The target is molybdenum cofactor biosynthesis protein MoaE.

Target sequence: MLKTKENHVKSGIYKKGEVDLGSIIKAIKEKPNILKAGSIHTFTGIVRNSSMDGKPVVSMKIDAYDDLANKSIEKICKELKKEAGIIDVMIAHLKGDFDLSDDLVYVVVASAHKKEGFDTVSKAVEMYKKEIAVWKREDFIDGTSEWIH

Starting minibinder: MSKKELKYLFMFIGRFEPNDPNPSDEQLEELAKQYTAEKNEKGSVVFTYKPTGKKHIFTPDFVKFINKLLQ

A model of the two together, with the target as the first chain:
């Protein structure tokens, strides 16, 4: 009789469509350490219709240096799991071609209590935006494009 | 701008294949002739393709991160 397959979702860079928020939450809940957790906190980055400068965005492309980005994501998650009351931290960043409102990144934190969970989600978002080798190309209605980090 | 930086920027705008972003110095010089490069008032590097006028903009944070990776 075959064993039920364990969830293989882990932190890292994924092509658009390879992972969703539900599969990440399922992976966290299937680990034995979830029994110590009282809450799960999430952040989902999505494509806005405007740049930071207010220019109308029509589409986005995301590239990554997969090996370097995966190492940075692993480091971020490992460091944040050392925080008191933090049970698990997962970051999955998507790459590829995106339409408006498409999901770009999932950050998921399981914690013993809610305060440290909210704080750690905020820290994780700040860290991944600064540290991982991911680049965005915003495409504007006038046909120009801009590469940002 | 260093030749390493220039190589990566041309790769991002599609002039080199992602699998083999290792053009010769001569190839880089020839590509560079096809573009004007300038900084705008925000500090972004703007590549303008001479034949069409199309602009590719690289923000300061993008260039800074590329340079960090090249170390």
């Amino acid at each position: 009789m075959l064993k039920t397959k364990e969830n293989h979702v882990k932190s890292g860079i994924y092509k658009k469509g390879e992972v969703d928020l539900g599969s990440i939450i399922k992976a966290i809940k299937e680990k034995p350490n979830i029994l110590k957790a009282g809450s799960i906190h999430t952040f989902t980055g999505i494509v806005r219709n405007s740049s930071m400068d207010g220019k109308p965005v029509v589409s986005m492309k995301i590239d990554a240096y997969d090996d370097l980005a995966n190492k940075s994501i692993e480091k971020i998650c490992k460091e944040l799991k050392k925080e008191a009351g933090i049970i698990d931290v997962m970051i999955a960043h998507l790459k590829g071609d995106f339409d408006l409102s498409d999901d770009l990144v999932y950050v998921v934190v399981a914690s013993a209590h809610k305060k440290e969970g909210f704080d750690t989600v905020s820290k994780a978002v700040e860290m991944y935006k600064k540290e991982i080798a991911v680049w965005k190309r915003e495409d504007f209605i006038d046909g120009t494009s801009e590469w940002i980090h | 701008m260093s030749k390493k930086e220039l190589k990566y920027l041309f790769m991002f705008i599609g002039r080199f294949e992602p699998n083999d972003p290792n053009p010769s110095d001569e190839q880089l010089e020839e590509l560079a002739k096809q573009y004007t490069a300038e900084k705008n008032e925000k500090g972004s590097v703007v590549f303008t393709y001479k034949p069409t006028g199309k602009k590719h903009i690289f923000t300061p944070d993008f260039v800074k991160f590329i340079n960090k990776l090249l170390q």

Every structure and outcome here comes from prediction, with no binding measured in an experiment.

Q: In the first trial, is the binder change I57H worth synthesizing for tighter binding?

A: No, it is predicted to bind worse. I57, in the binder's third strand, forms backbone hydrogen bonds with target S145 and W147 and rests against E146. With histidine, no reliable complex emerges. Isoleucine's branched side chain favors strands, so it may help hold this pairing in shape.

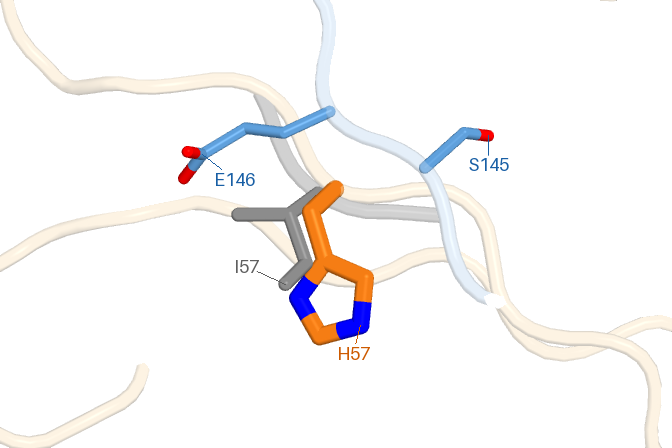
I57H near target S145 and E146, with the old side chain gray, the new one orange and target residues blue. Dashes in these pictures mark polar contacts in a single prediction; the text counts only contacts that most of the models share.

Q: Would F12P bind less well than the running best, still the starting design?

A: No, it is expected to bind about as well, and is not kept. In the first helix, proline touches target W135 and W147 as phenylalanine did, but the pose shifts. Binder Y8 and M11 reach target Y65, while binder F65 and I66 leave W135 and I57 loses its bond to S145. These gains and losses may cancel.

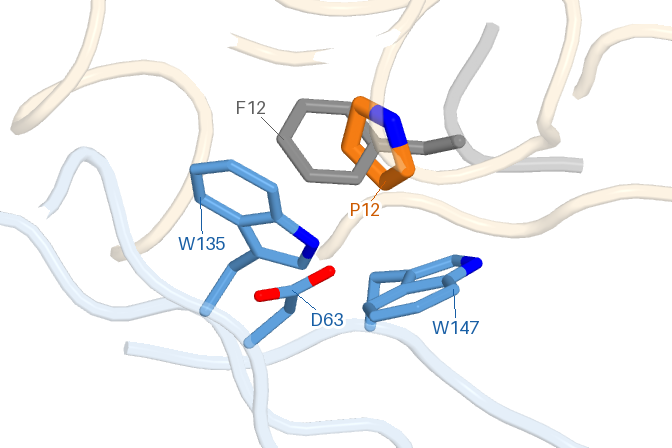
F12P with target D63, W135 and W147.

Q: Which way does affinity move with F62W?

A: Downward, in the prediction. F62, in the binder's third helix, nestles against target W135, W147 and I148. Tryptophan leaves the binding mode uncertain, perhaps because its larger ring overfills this hydrophobic site.

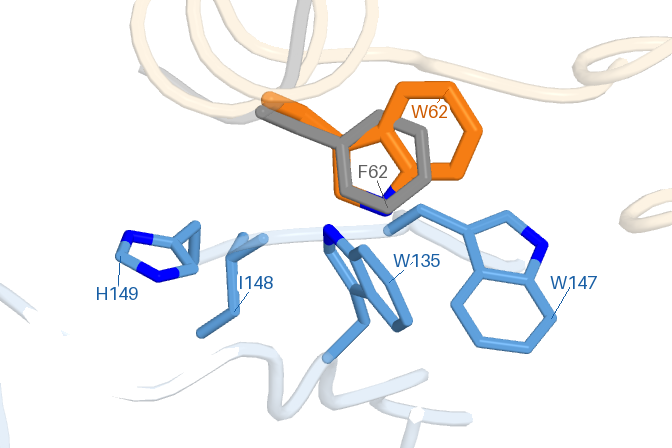
F62W laid onto the earlier design's pose, with target W135, W147, I148 and H149.

Q: How should F62Y rank against the running best?

A: Below it in predicted binding. Tyrosine adds only a hydroxyl, yet the binder no longer docks convincingly. That polar group may find no room or partner among the target's tryptophans.

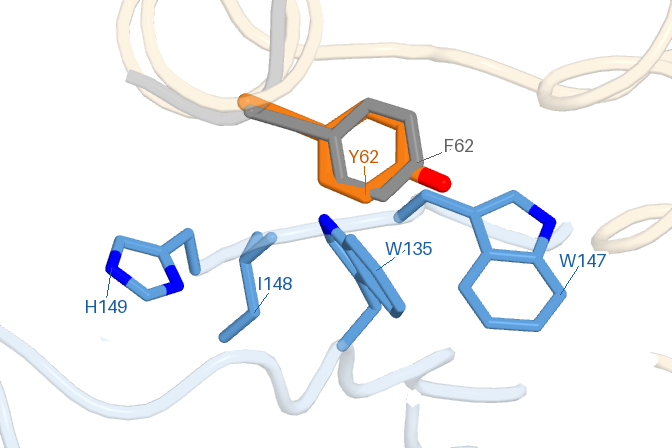
F62Y with target W135, W147, I148 and H149.

Q: How would you characterise the outcome of F62M?

A: Predicted binding is impaired, with no dependable pose. Methionine is hydrophobic but flexible, suggesting that the site also needs phenylalanine's flat, rigid shape.

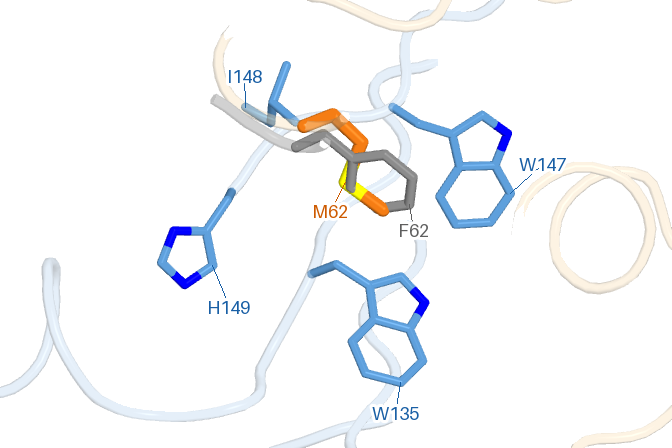
F62M with target W135, W147, I148 and H149.

Q: Could you tell me whether F12I binds more tightly or more loosely?

A: Neither; computed binding is about the same, and the starting design stays. Isoleucine still meets both target tryptophans. Binder H56 gains a hydrogen bond to target W147, while binder T59 loses one to that residue's backbone. In this setting, position 12 seems not to need a ring.

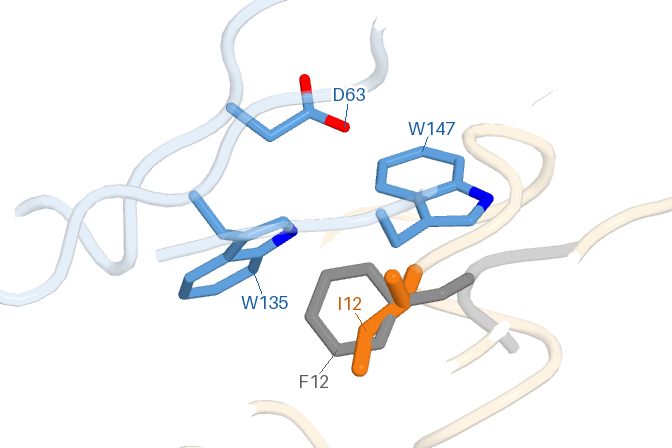
F12I with target D63, W135 and W147.

Q: Is F65K worth making for tighter binding?

A: No, the prediction is weaker binding. Binder F65, in the third helix, lies across target E131, I132, A133, W135 and H149. Lysine yields no trustworthy complex. Despite the nearby glutamate, a charge probably suits this largely nonpolar patch poorly.

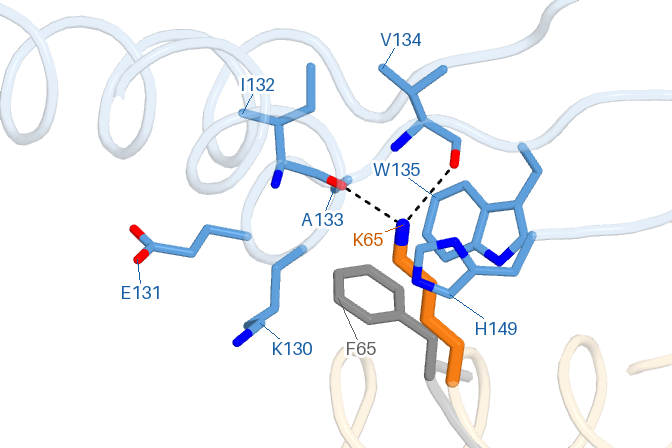
F65K with target K130, E131, I132, A133, V134, W135 and H149.

Q: Would L70Y bind less well than the running best?

A: No, it is predicted to bind far better and becomes the running best. Neither residue at this position, near the end of the third helix, touches the target consistently, and binder I66 even loses contact with target W135. The contacts do not explain the gain.

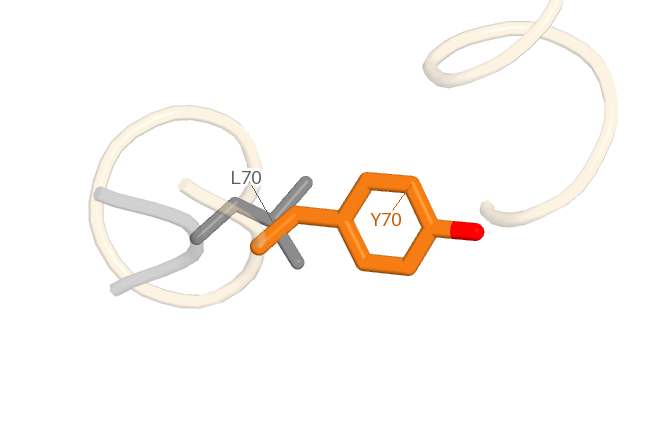
L70Y, with no target residue close enough to be drawn.

Q: With L70Y in place, which way does F62M move affinity?

A: Steeply downward, as modelled. Replacing the ring that meets target W135, W147 and I148 again leaves the pose unresolved, so L70Y does not appear to relax this site's demands.

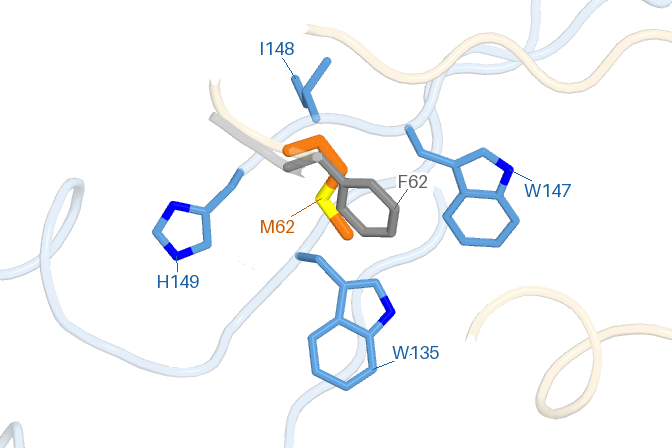
F62M with target W135, W147, I148 and H149.

Q: Where should K54Y rank against the running best?

A: Far below it in predicted binding. Binder K54, in the third strand, only grazes target G143, yet tyrosine leaves no credible docking. So light a contact hardly explains the loss, though a bulky ring may fit poorly here.

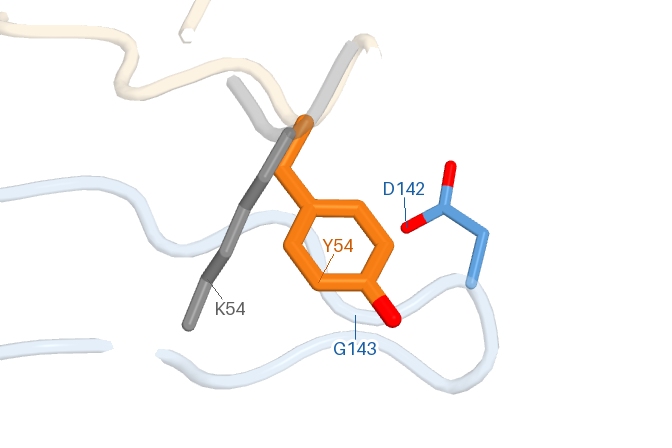
K54Y laid onto the earlier design's pose, with target D142 and G143.

Q: How would you describe the outcome of F58L?

A: Computed binding is impaired. This third-strand position touches target W147 with either side chain. Leucine may simply cover the tryptophan less well than an aromatic ring does.

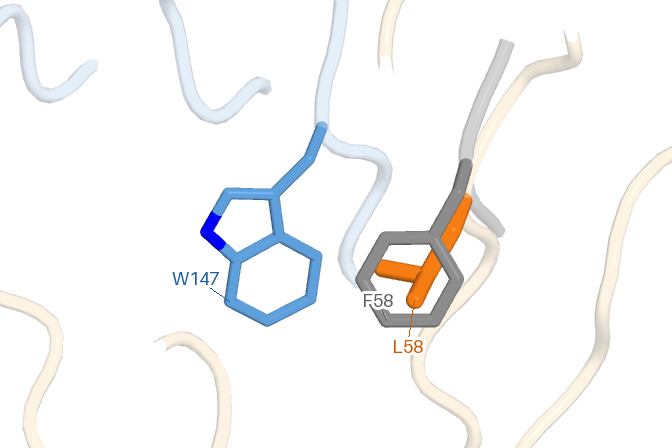
F58L with target W147.

Q: Would you tell me whether F65L binds more tightly or more loosely?

A: More tightly, by prediction, and it joins L70Y in the running best. Leucine keeps the contacts with target A133, W135 and H149, and binder L69 now reaches A133 too. Taken with F65K, this suggests that the position needs a hydrophobic group, with a smaller one letting the helix settle better.

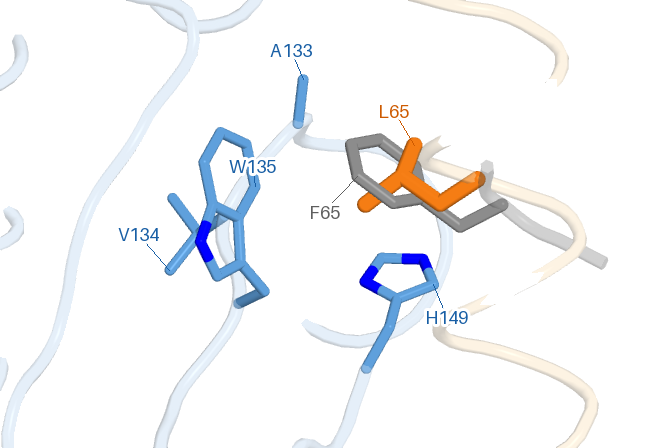
F65L with target A133, V134, W135 and H149.

Q: Is K42G worth synthesizing to tighten binding?

A: No, it is expected to bind far worse. Binder K42 forms a salt bridge from a loop to target D53, and with glycine the placement becomes unreliable. Losing the charge pair and loosening the loop could both contribute.

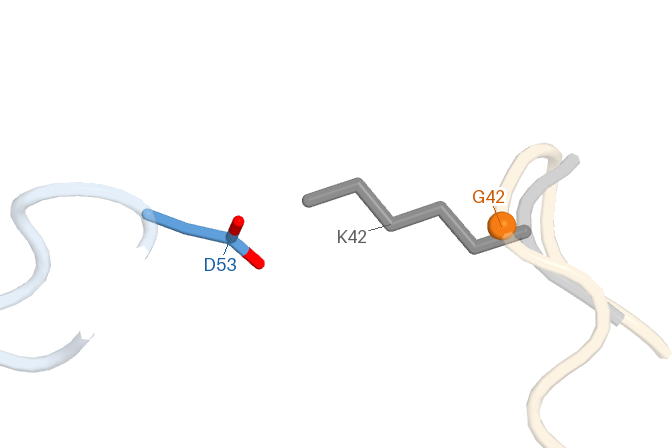
K42G laid onto the earlier design's pose, with target D53.

Q: Would H56D bind less well than the running best?

A: No, predicted binding improves, and it is carried forward with L70Y and F65L. Binder H56, in the third strand, hydrogen bonds to target S145, whereas aspartate only brushes S145 and W147. However, binder K54 gains hydrogen bonds to S145 and the backbone of target G143, and binder I13 meets W147. The benefit probably comes through these other residues.

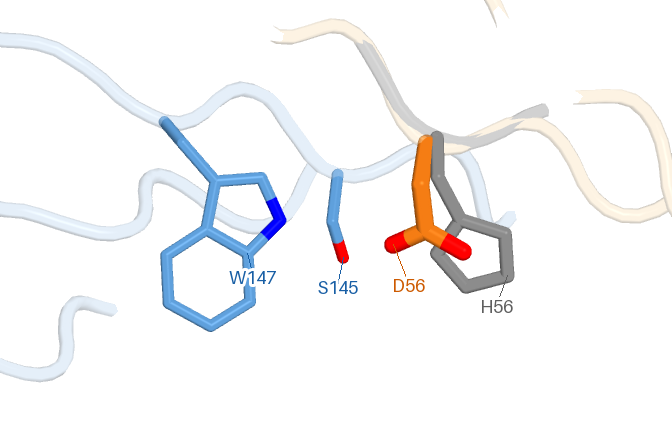
H56D with target S145 and W147.

Q: In this running best, which way does F62Y move affinity?

A: Sharply downward, according to the prediction. F62's fit against target W135, W147 and I148 again gives way to an uncertain pose. The hydroxyl seems unwelcome even after the other changes.

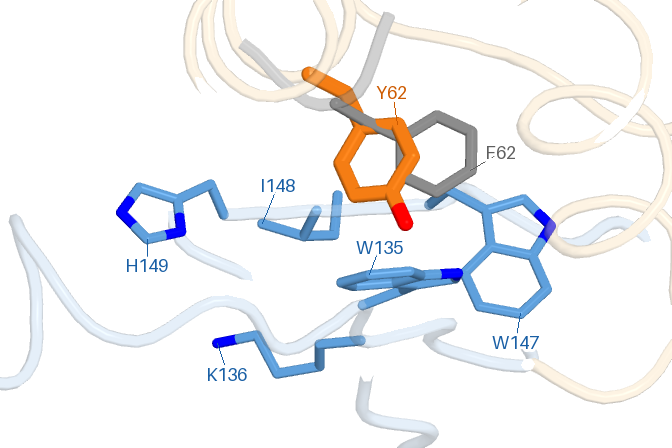
F62Y with target W135, K136, W147, I148 and H149.

Q: How does I13K rank against the running best?

A: Far lower in modelled binding. Binder I13 reaches from the first helix to target W147, while lysine makes no lasting target contact. Binder K54 also loses its bond to target G143, and binder K55 leaves target T144. Hydrophobic support here may help seat the strand.

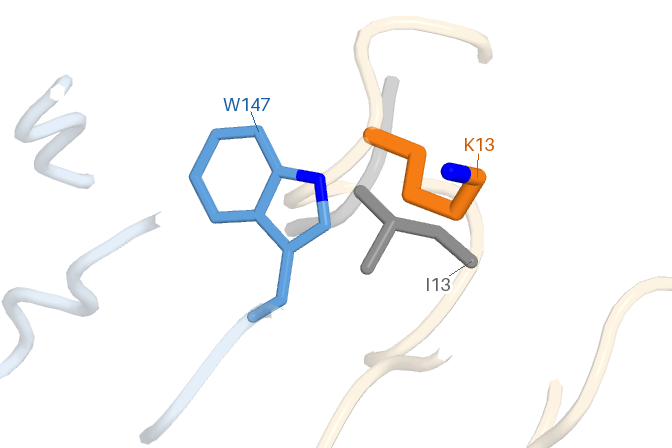
I13K with target W147, showing the old binder laid onto the new pose.

Q: How would you characterise F12I in the present running best?

A: Predicted binding is impaired. Isoleucine keeps target W147 but now loses W135, and a new hydrogen bond from binder D56 to W147 apparently fails to compensate. The same change was neutral earlier, when it reached both tryptophans, so that reach may matter more than the ring itself.

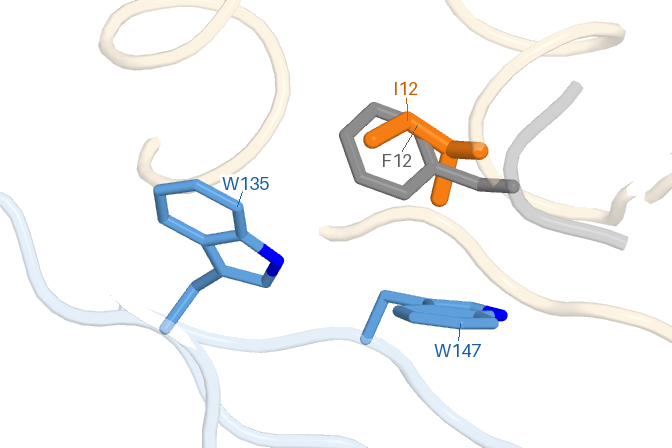
F12I with target W135 and W147.

Q: Could you say whether D56Y binds more tightly or more loosely?

A: More loosely, in the prediction. Tyrosine lies against target W147, which aspartate only skimmed. But binder K54 loses its bonds to target G143 and S145, and binder K55 leaves target T144. As with histidine, a ring here may keep this end of the strand from settling.

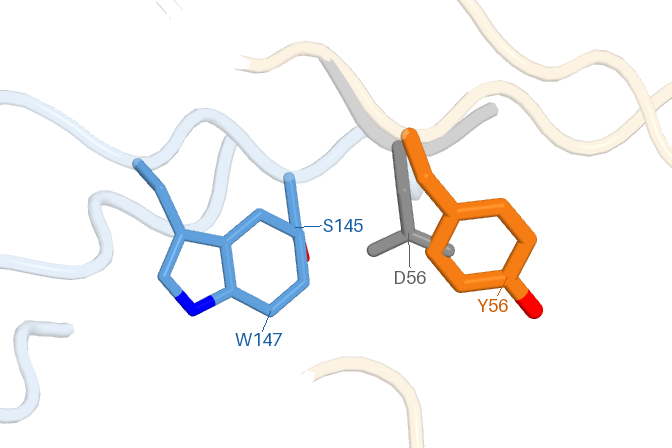
D56Y with target S145 and W147.

The best design overall carries H56D/F65L/L70Y and is predicted to bind far better than the start, with a confidently modelled interface.

Final sequence: MSKKELKYLFMFIGRFEPNDPNPSDEQLEELAKQYTAEKNEKGSVVFTYKPTGKKDIFTPDFVKLINKLYQ

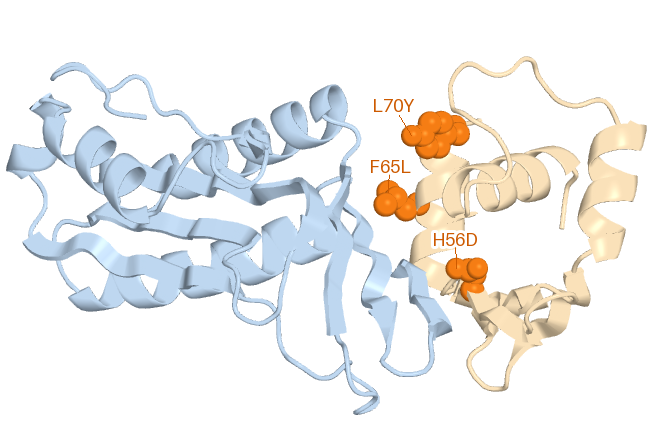
The final complex, with the target pale blue, the binder pale orange and side chains that differ from the start as orange spheres.

The predictions favor a binder that pairs with the target's strand and covers target W135 and W147 with hydrophobic side chains. Binder K55, I57 and T59 supply the backbone pairing with target S145 and W147, and isoleucine is preferred to histidine at 57. Lysine at 54 and a small aspartate at 56 suit that strand, while tyrosine is best avoided at both.

Around the tryptophans, the predictions favor phenylalanine at binder position 62 over tryptophan, tyrosine or methionine. They also favor phenylalanine over leucine at 58, a residue at 12 that reaches both target rings, and isoleucine at 13. Leucine suits binder position 65, with I66 and L69 adding cover over target W135, and lysine is best avoided at 13 and 65. Finally, they favor keeping binder K42 for its salt bridge to target D53, and tyrosine at 70, although no direct contact accounts for its benefit.